# A nanobody against a Burkholderiaceae SinR family protein

The target is a SinR family protein from Burkholderiaceae, possibly a single domain of it: MSIYFVGYDLTKKPFQNYENLIAAIKRYEGYWGNLDSTWLISTNQTAEQIRDNLVQHIHKDDRLLVAKIAPEAAWTDSFSEPAKKWLRGTIPGA

The starting binder is a nanobody (VHH) of 113 residues: DVQLVESGGGLVQPGGSLRLSCAASESIRSIKRLAWYRQGPGEQRELVAVILSDGTTDYADSVKGRFTISRDNAKNMVYLLMSNLRPEDTAVYYCNRLGMDPWGQGTQVTVSS

Folding the sequences together gives this model.
Amino acid sequence: MSIYFVGYDLTKKPFQNYENLIAAIKRYEGYWGNLDSTWLISTNQTAEQIRDNLVQHIHKDDRLLVAKIAPEAAWTDSFSEPAKKWLRGTIPGA
Amino acid sequence: DVQLVESGGGLVQPGGSLRLSCAASESIRSIKRLAWYRQGPGEQRELVAVILSDGTTDYADSVKGRFTISRDNAKNMVYLLMSNLRPEDTAVYYCNRLGMDPWGQGTQVTVSS
Repeated sequence: MSIYFVGYDLTKKPFQNYENLIAAIKRYEGYWGNLDSTWLISTNQTAEQIRDNLVQHIHKDDRLLVAKIAPEAAWTDSFSEPAKKWLRGTIPGA
Repeated sequence: DVQLVESGGGLVQPGGSLRLSCAASESIRSIKRLAWYRQGPGEQRELVAVILSDGTTDYADSVKGRFTISRDNAKNMVYLLMSNLRPEDTAVYYCNRLGMDPWGQGTQVTVSS
């Protein structure tokens, strides 16, 4: 299992209904979505596989970045308790 | 998690107008995209209007020219001004961050003669 940072910029017209993008993210083994345009994903897939899966749900000129993260993270206290619990339980060095 | 609470729905005659409001529990200044969706009886939820943080908007073809989305970052409000309403606009309307949880309860709009 690796942890991936998924960020996107969905600003291109015509604007699409991105519910399918969100659903695709939520089908991963672990997911965390407590930022505006950023998710964490836990999976055995590669960054390329994640990109290829997600890119079909966005406009051709929208932007998407998938990056594997090292097992280290820190966060501010203002997230909800469930959000913080996920981070503590899922990111090994956290 | 930003909570979004919809209000302003009601019963209106065809050709009438309504303004829907969406109150956010936190600042919306950093939220890049906010949207109105609607779900009619027995239908899937559909995107109606989008507003970006820079004020850019877009609309579903079915409501273009009749609906106006706006946002007031200082008041943490999103609005949908609906004009020239038609029976097919009857739905529960939702304010949301482009498909992200949580969804509010919505506000019912009924357009009936």

Residues are numbered sequentially along each chain, without an antibody numbering scheme. All structures and effects described here are computed, and real binding may differ.

The site spans a target loop from Leu10 to Tyr18, a helix bearing Glu19, Ile22 and Lys26, a second loop from Gly33 to Asp36, and the strand residues Tyr8 and Trp39. At the start, the binder's CDR1 meets Asp9, Leu10 and Asp36, its CDR2 lies along the first loop, and its CDR3 reaches across to the helix. Framework residues cover the target's Asn17 and Glu19.

Each candidate is made from the template, meaning the best design so far, and compared with it. All swaps are in the binder.

## The target's Lys26 and Phe15 loop

The first candidate is p.Asp101Asn, and its predicted classification is strongly affinity-reducing. Asp101 in CDR3 forms a salt bridge with the target's Lys26. Asparagine keeps nearly the same shape but has no charge, and the variant cannot be placed on the target with confidence. The charge itself therefore seems to matter, and the template keeps Asp101.

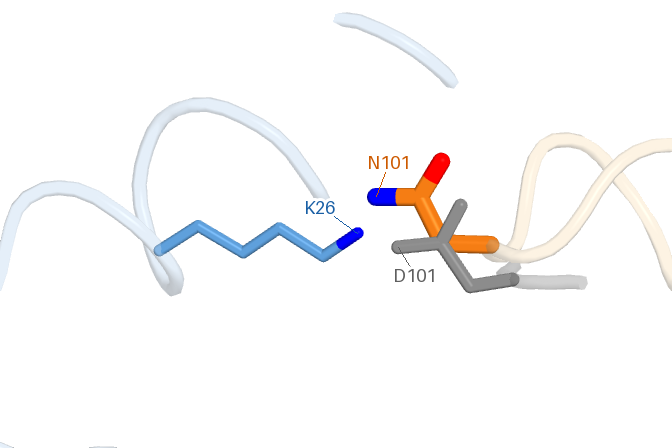
The p.Asp101Asn swap laid onto the template's pose near target Lys26, with the old side chain in gray, the new one in orange and target residues in blue. These views use one predicted model apiece and draw its polar contacts as dashes; the text counts only contacts that most of the models share.

Applied to the template, p.Leu52Glu is predicted to be highly detrimental to binding. Leu52 in CDR2 rests against the target's Thr11 and Phe15, and with glutamate no reliable complex emerges. A carboxylate is costly to shield from water, which probably makes it a poor substitute for leucine beside an aromatic ring. The swap is dropped.

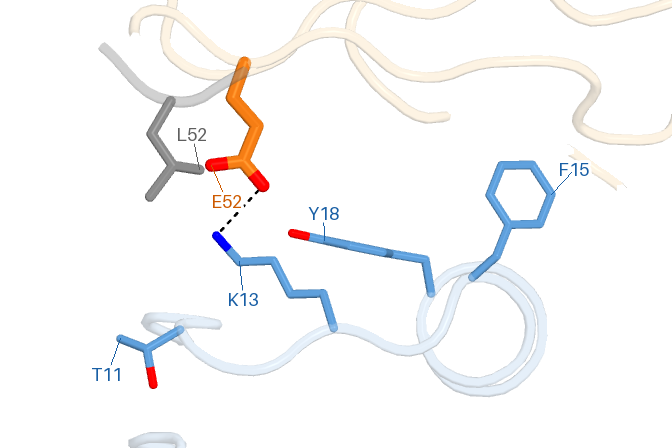
The p.Leu52Glu swap with target Thr11, Lys13, Phe15 and Tyr18.

As for p.Val50Leu, this variant is expected to bind the target less well. Val50, also in CDR2, sits against the target's Phe15. Leucine is still hydrophobic, but it is longer and branches farther from the backbone, and the binding mode becomes uncertain. The space may suit only a compact side chain, so valine stays.

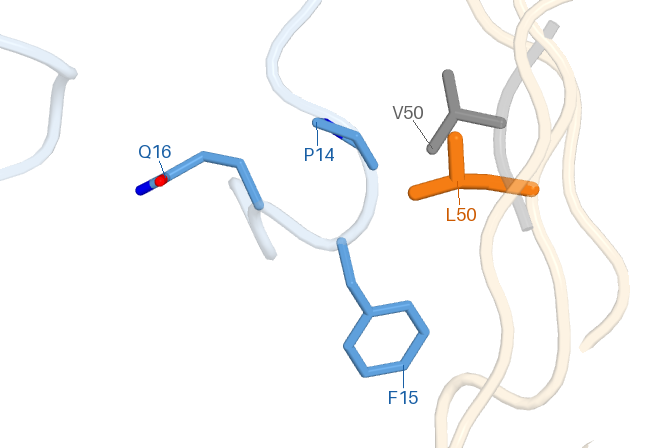
The p.Val50Leu swap with target Pro14, Phe15 and Gln16.

Predicted affinity for p.Asp58His/p.Leu98Phe goes down sharply. In the template, Asp58 of CDR2 lies against the target's Lys13 and Phe15 and hydrogen-bonds to the Phe15 backbone, while Leu98 of CDR3 touches the target's Tyr18. Both become rings, and the variant has no dependable placement. Crowding or loss of the hydrogen bond could be responsible, but the swaps cannot be judged separately. Neither is kept.

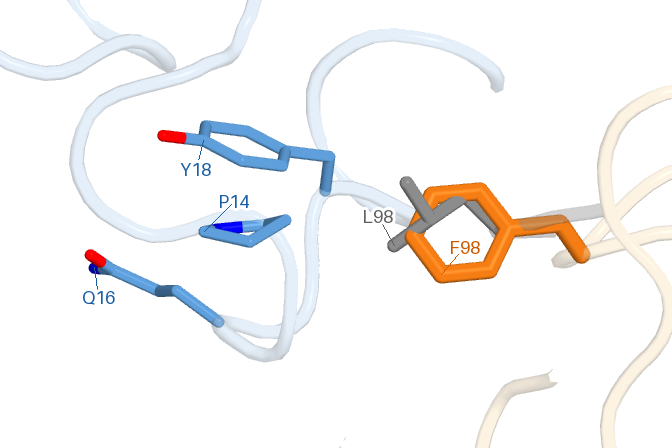
The p.Leu98Phe swap with target Pro14, Gln16 and Tyr18.

## Around the target's Asp9, Thr11 and Asp36

With p.Lys32Asn, modelled binding comes out stronger than for the template. Lys32 in CDR1 forms a salt bridge with the target's Asp9 and a backbone hydrogen bond to Asp36. Asparagine gives up the salt bridge and retains the backbone bond.

Contacts also rearrange along the target's first loop. Binder Arg33 gains a hydrogen bond to the Pro14 backbone, and binder Val50 and Leu52 settle against that proline. Meanwhile, binder Thr57 loses its backbone bond to Lys13, and binder Asp58 loses both its contact with Lys13 and its bond to the Phe15 backbone. The shorter side chain may permit a better fit around Pro14 that outweighs these losses. This candidate becomes the template.

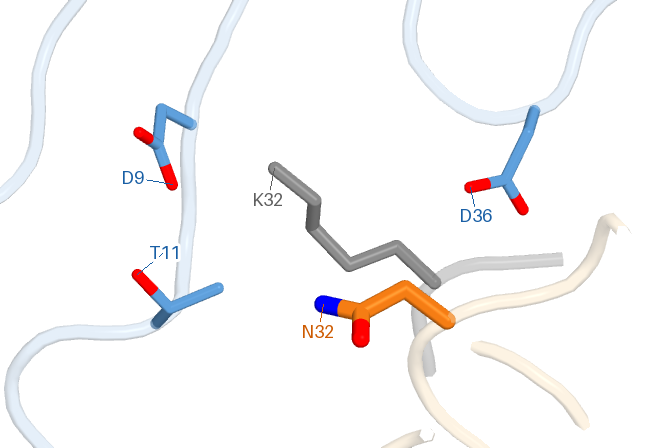
The p.Lys32Asn swap with target Asp9, Thr11 and Asp36.

The next candidate, p.Leu52Thr, is classed by the prediction as affinity-reducing. Leu52 now covers the target's Thr11 and Pro14, whereas the smaller threonine holds no consistent contact. Binder Arg33, Val50 and Thr56 also lose interactions with Pro14. Arg33 instead engages target Leu10 and the Thr11 backbone, and binder Asp54 meets target Lys12, apparently without making up the difference. Leucine's nonpolar bulk seems to help seat this loop, and it is retained.

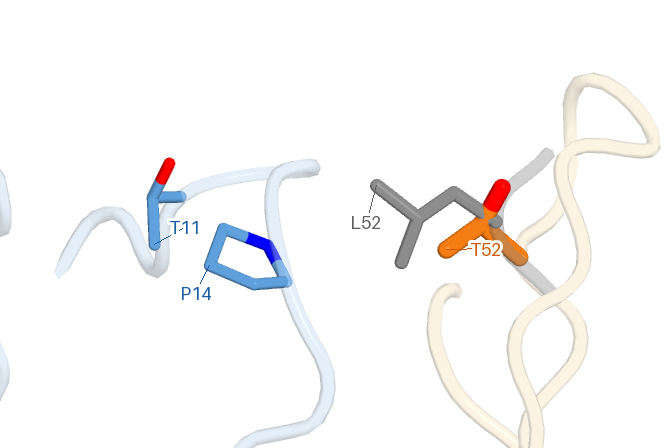
The p.Leu52Thr swap with target Thr11 and Pro14.

Introducing p.Arg97Pro is predicted to be very harmful to binding. Arg97 in CDR3 forms a salt bridge with the target's Asp36, and the proline variant yields no trustworthy pose. Proline removes the charge and also constrains the backbone at the base of CDR3, so either effect could contribute. Arg97 stays.

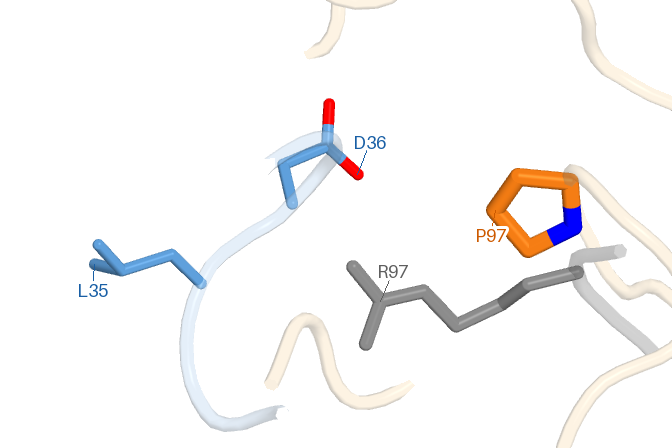
The p.Arg97Pro swap with target Leu35 and Asp36.

## The target's Tyr18 patch and its surroundings

The p.Ser30Ile/p.Leu98Asp variant should, by the prediction, bind the target far less well. Position 30 in CDR1 only grazes the target's Asp36, whether it holds serine or isoleucine. Leu98, in the current template, nestles among the target's Tyr8, Leu10, Tyr18 and Ile22. Aspartate gives up that hydrophobic packing and brings a negative charge close to target Asp36. This looks like the more obvious liability, though this candidate alone cannot apportion the loss. Both swaps are discarded.

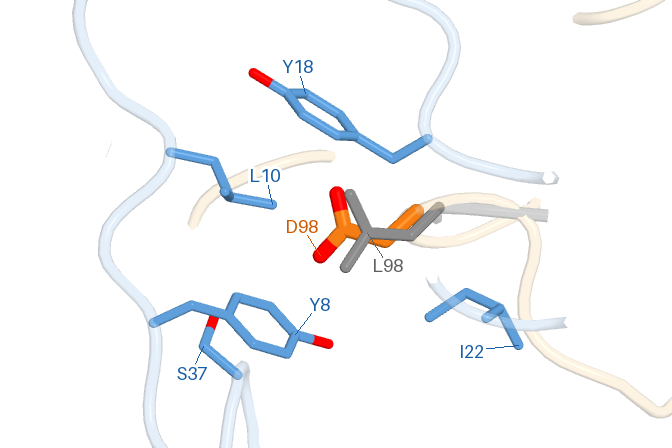
The p.Leu98Asp swap with target Tyr8, Leu10, Tyr18, Ile22 and Ser37.

Predicted affinity for p.Leu98Asp on its own goes down. Again the nonpolar contacts give way to a carboxylate near the target's Asp36, and new interactions between binder Arg33 and target Leu10 do not appear to compensate. Aspartate is thus unfavorable by itself, and the template keeps leucine. The drop is smaller than for the pair, suggesting that Ile30 adds a cost in that combination, although its contacts do not show why.

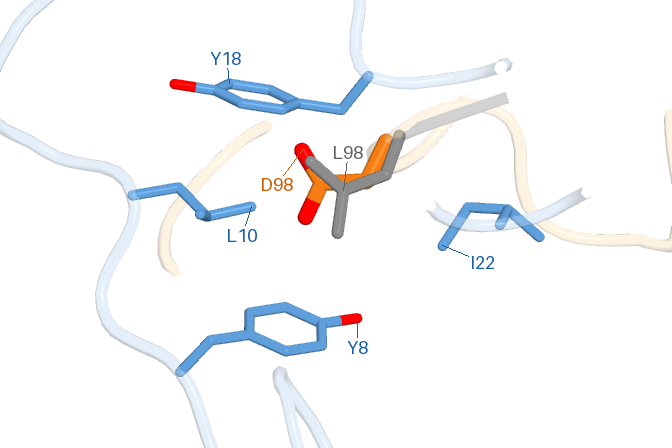
The p.Leu98Asp swap with target Tyr8, Leu10, Tyr18 and Ile22.

With p.Leu52Asn/p.Tyr59Ile, computed binding is much weaker than for the template. Of these CDR2 residues, Leu52 lies on the target's Thr11 and Pro14, while Tyr59 only brushes Phe15. The variant's position on the target is unresolved. A polar residue at 52 fits the pattern seen with glutamate and threonine, but losing Tyr59 may also disturb the nanobody itself. Neither swap is carried forward.

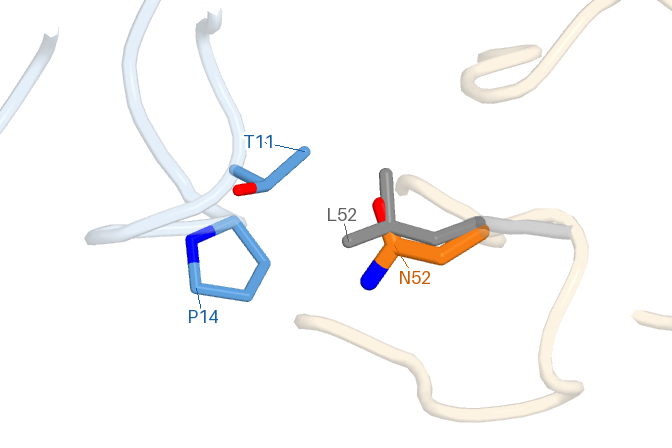
The p.Leu52Asn swap laid onto the template's pose, with target Thr11 and Pro14.

For p.Ser30Asn, the predicted classification is affinity-reducing. Serine and asparagine both make only marginal contact with the target's Asp36, so the contacts do not explain the result. An effect on the shape of CDR1 is possible. Ser30 remains.

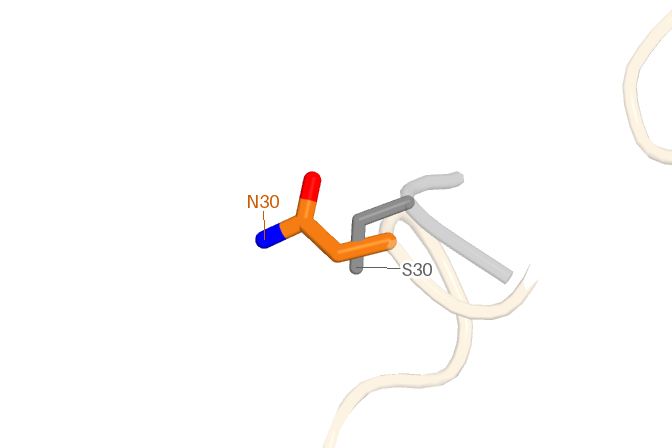
The p.Ser30Asn swap, with no target residue close enough to be drawn.

Applied together, p.Arg97His/p.Leu98Tyr are predicted to be severely detrimental to binding. The template uses Arg97 to pair with the target's Asp36 and Leu98 to fill the patch around Tyr18. Histidine is shorter than arginine and mostly uncharged, while tyrosine is bulkier and more rigid than leucine. No credible pose is found, and either swap could be the cause. The template is unchanged.

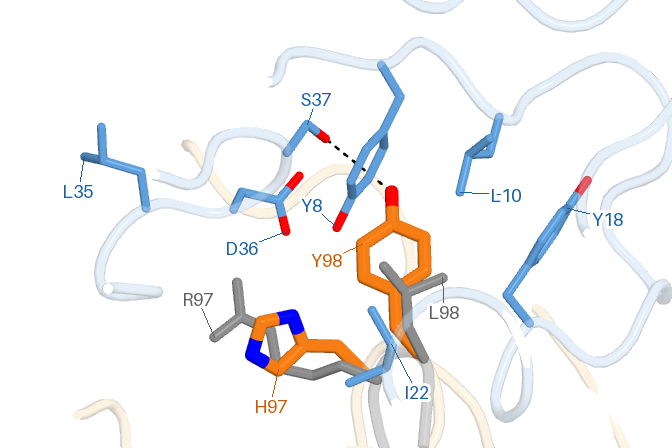
The p.Arg97His/p.Leu98Tyr swaps with target Tyr8, Leu10, Tyr18, Ile22, Leu35, Asp36 and Ser37.

Turning to p.Asp58Leu/p.Leu98Thr, this variant is expected to bind much more weakly. Asp58 rests on the target's Phe15, and Leu98 occupies the hydrophobic patch. With both replaced, the complex cannot be modelled reliably. Threonine may be too short and polar for the patch, and leucine may fit poorly at 58, but neither is tested alone. Both original residues stay.

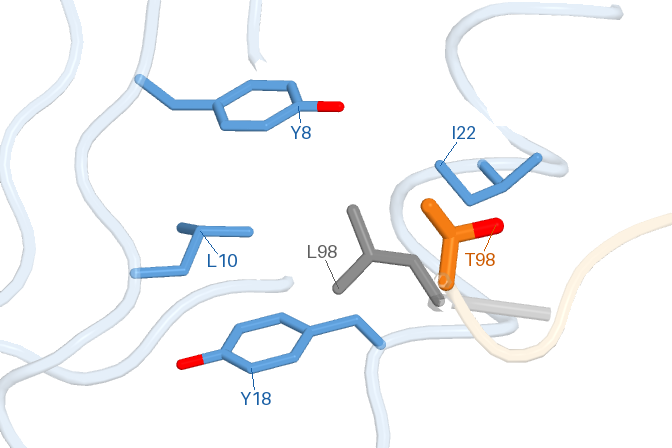
The p.Leu98Thr swap laid onto the template's pose, with target Tyr8, Leu10, Tyr18 and Ile22.

Predicted affinity for p.Leu98Met/p.Met100Arg goes up substantially. Met98 keeps leucine's contacts with the target's Tyr8, Leu10, Tyr18 and Ile22. Farther along CDR3, Arg100 preserves methionine's packing against target Ile22 and Trp39 and adds hydrogen bonds to the backbone of Gly33, Leu35 and Asp36. Elsewhere, binder Arg33 trades a bond to the target's Gln16 backbone for one to the Leu10 backbone, and binder Asp58 gains contact with Pro14.

Arginine suits such a position because its aliphatic stem can pack while its guanidinium group donates hydrogen bonds to backbone carbonyls. Flexible methionine may likewise adapt well to the patch. The new bonds offer a plausible explanation, but the gain can be credited only to the pair, and both swaps enter the template.

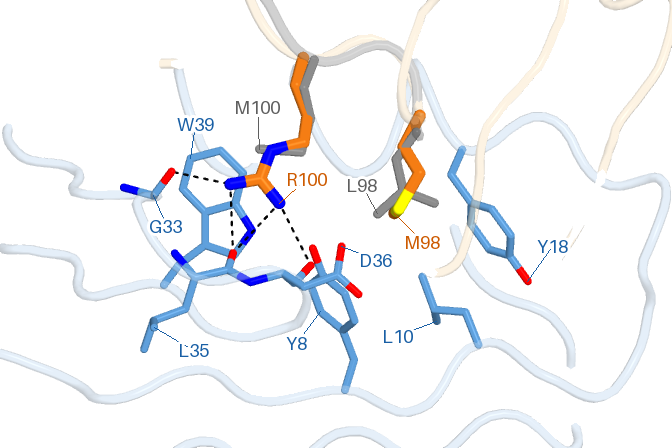
The p.Leu98Met/p.Met100Arg swaps with target Tyr8, Leu10, Tyr18, Gly33, Leu35, Asp36 and Trp39.

## The binder's CDR1

With p.Ile31Val, modelled binding comes out about equal to the template's. Either residue merely skims the target's Asp36, so trimming a methyl group probably changes little at the interface. The template keeps Ile31.

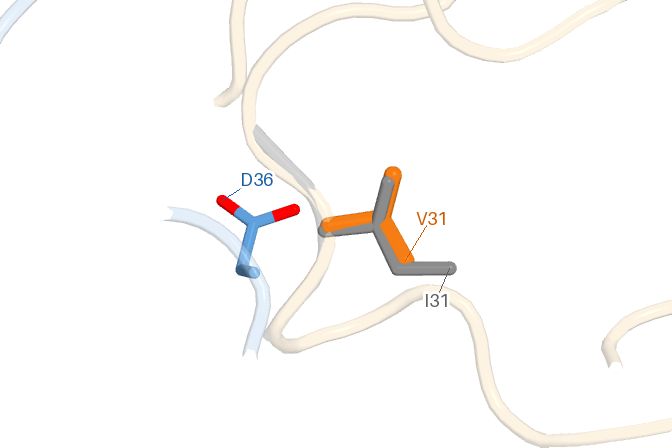
The p.Ile31Val swap with target Asp36.

The candidate p.Arg33Glu has a predicted classification of strongly affinity-reducing. Arg33 hydrogen-bonds to the backbone of the target's Leu10, Lys13 and Pro14 and lies against Pro14 and Tyr18. Glutamate reverses the charge and cannot donate hydrogen bonds to carbonyls, which may be why no convincing complex forms. The swap is rejected.

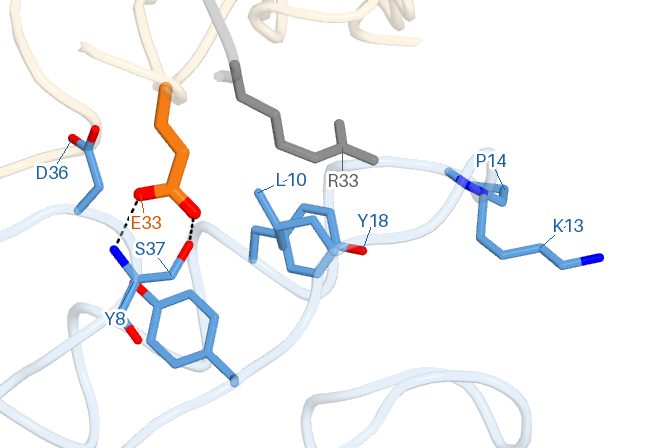
The p.Arg33Glu swap with target Tyr8, Leu10, Lys13, Pro14, Tyr18, Asp36 and Ser37.

In this binder, p.Arg33Tyr is predicted to be very unfavorable for binding. Tyrosine contacts the target's Tyr8 and Leu10 and keeps a bond to the Leu10 backbone, but it lacks arginine's links to Lys13, Pro14 and Tyr18, and the binder shifts. The salt bridge from binder Arg45 to target Glu19 disappears, as do the contacts of binder Leu47 with Asn17 and binder Thr56 with Pro14.

In the shifted pose, binder Asp58 regains its interactions with target Lys13 and the Phe15 backbone, and binder Gly99 forms a backbone hydrogen bond with target Lys26. These evidently fall short. Together with the glutamate result, this suggests that arginine's reach and branched donor group help hold the whole arrangement in place. Arg33 stays.

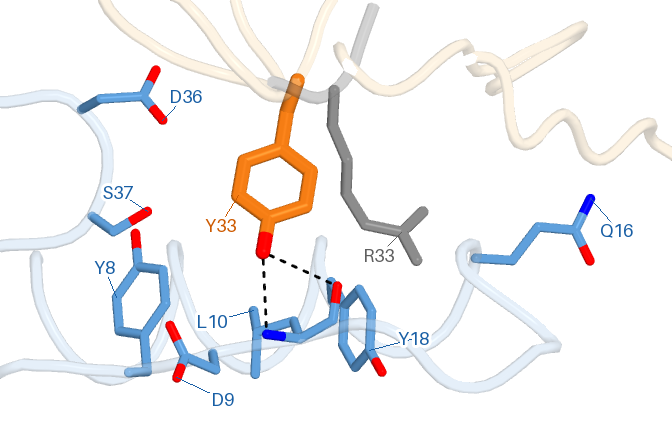
The p.Arg33Tyr swap with target Tyr8, Asp9, Leu10, Gln16, Tyr18, Asp36 and Ser37.

## The whole interface

The best design overall carries p.Lys32Asn/p.Leu98Met/p.Met100Arg: DVQLVESGGGLVQPGGSLRLSCAASESIRSINRLAWYRQGPGEQRELVAVILSDGTTDYADSVKGRFTISRDNAKNMVYLLMSNLRPEDTAVYYCNRMGRDPWGQGTQVTVSS

It is predicted to bind far better than the starting nanobody, and its interface is modelled with confidence.

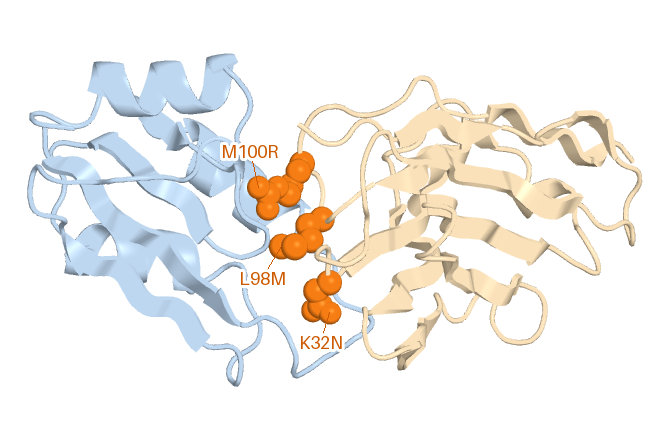
The final complex, with the target in pale blue, the binder in pale orange and the side chains that differ from the start as orange spheres.

In CDR3, the predictions favor a flexible hydrophobic residue framed by charges. Binder Met98 fills the patch formed by target Tyr8, Leu10, Tyr18 and Ile22, and binder Arg100 combines packing on Ile22 and Trp39 with bonds to the backbone of the Gly33 to Asp36 loop. Position 97 is best kept as arginine, opposite target Asp36, and position 101 as an acid, opposite target Lys26.

Along the target's first loop, the predictions favor arginine at binder position 33, asparagine over lysine at 32, and a compact valine at 50 against Pro14 and Phe15. Leucine is preferred at 52, although it is not among the final design's steady contacts. Binder Thr56, Asp58, Leu47 and Ala60 complete the cover of this loop, while framework Tyr37, Arg45 and Trp103 surround target Glu19. Of these, only Asp58 is varied, and never alone.

The predictions argue against an acid at binder position 33 or 98, tyrosine at 33, polar residues at 52, proline at 97 and loss of the charge at 101. Rings or threonine at 98 are also suspect, though they appear only in paired swaps. At the margin, position 31 tolerates valine without a predicted gain, whereas position 30 is best left as serine despite its slight contact with the target.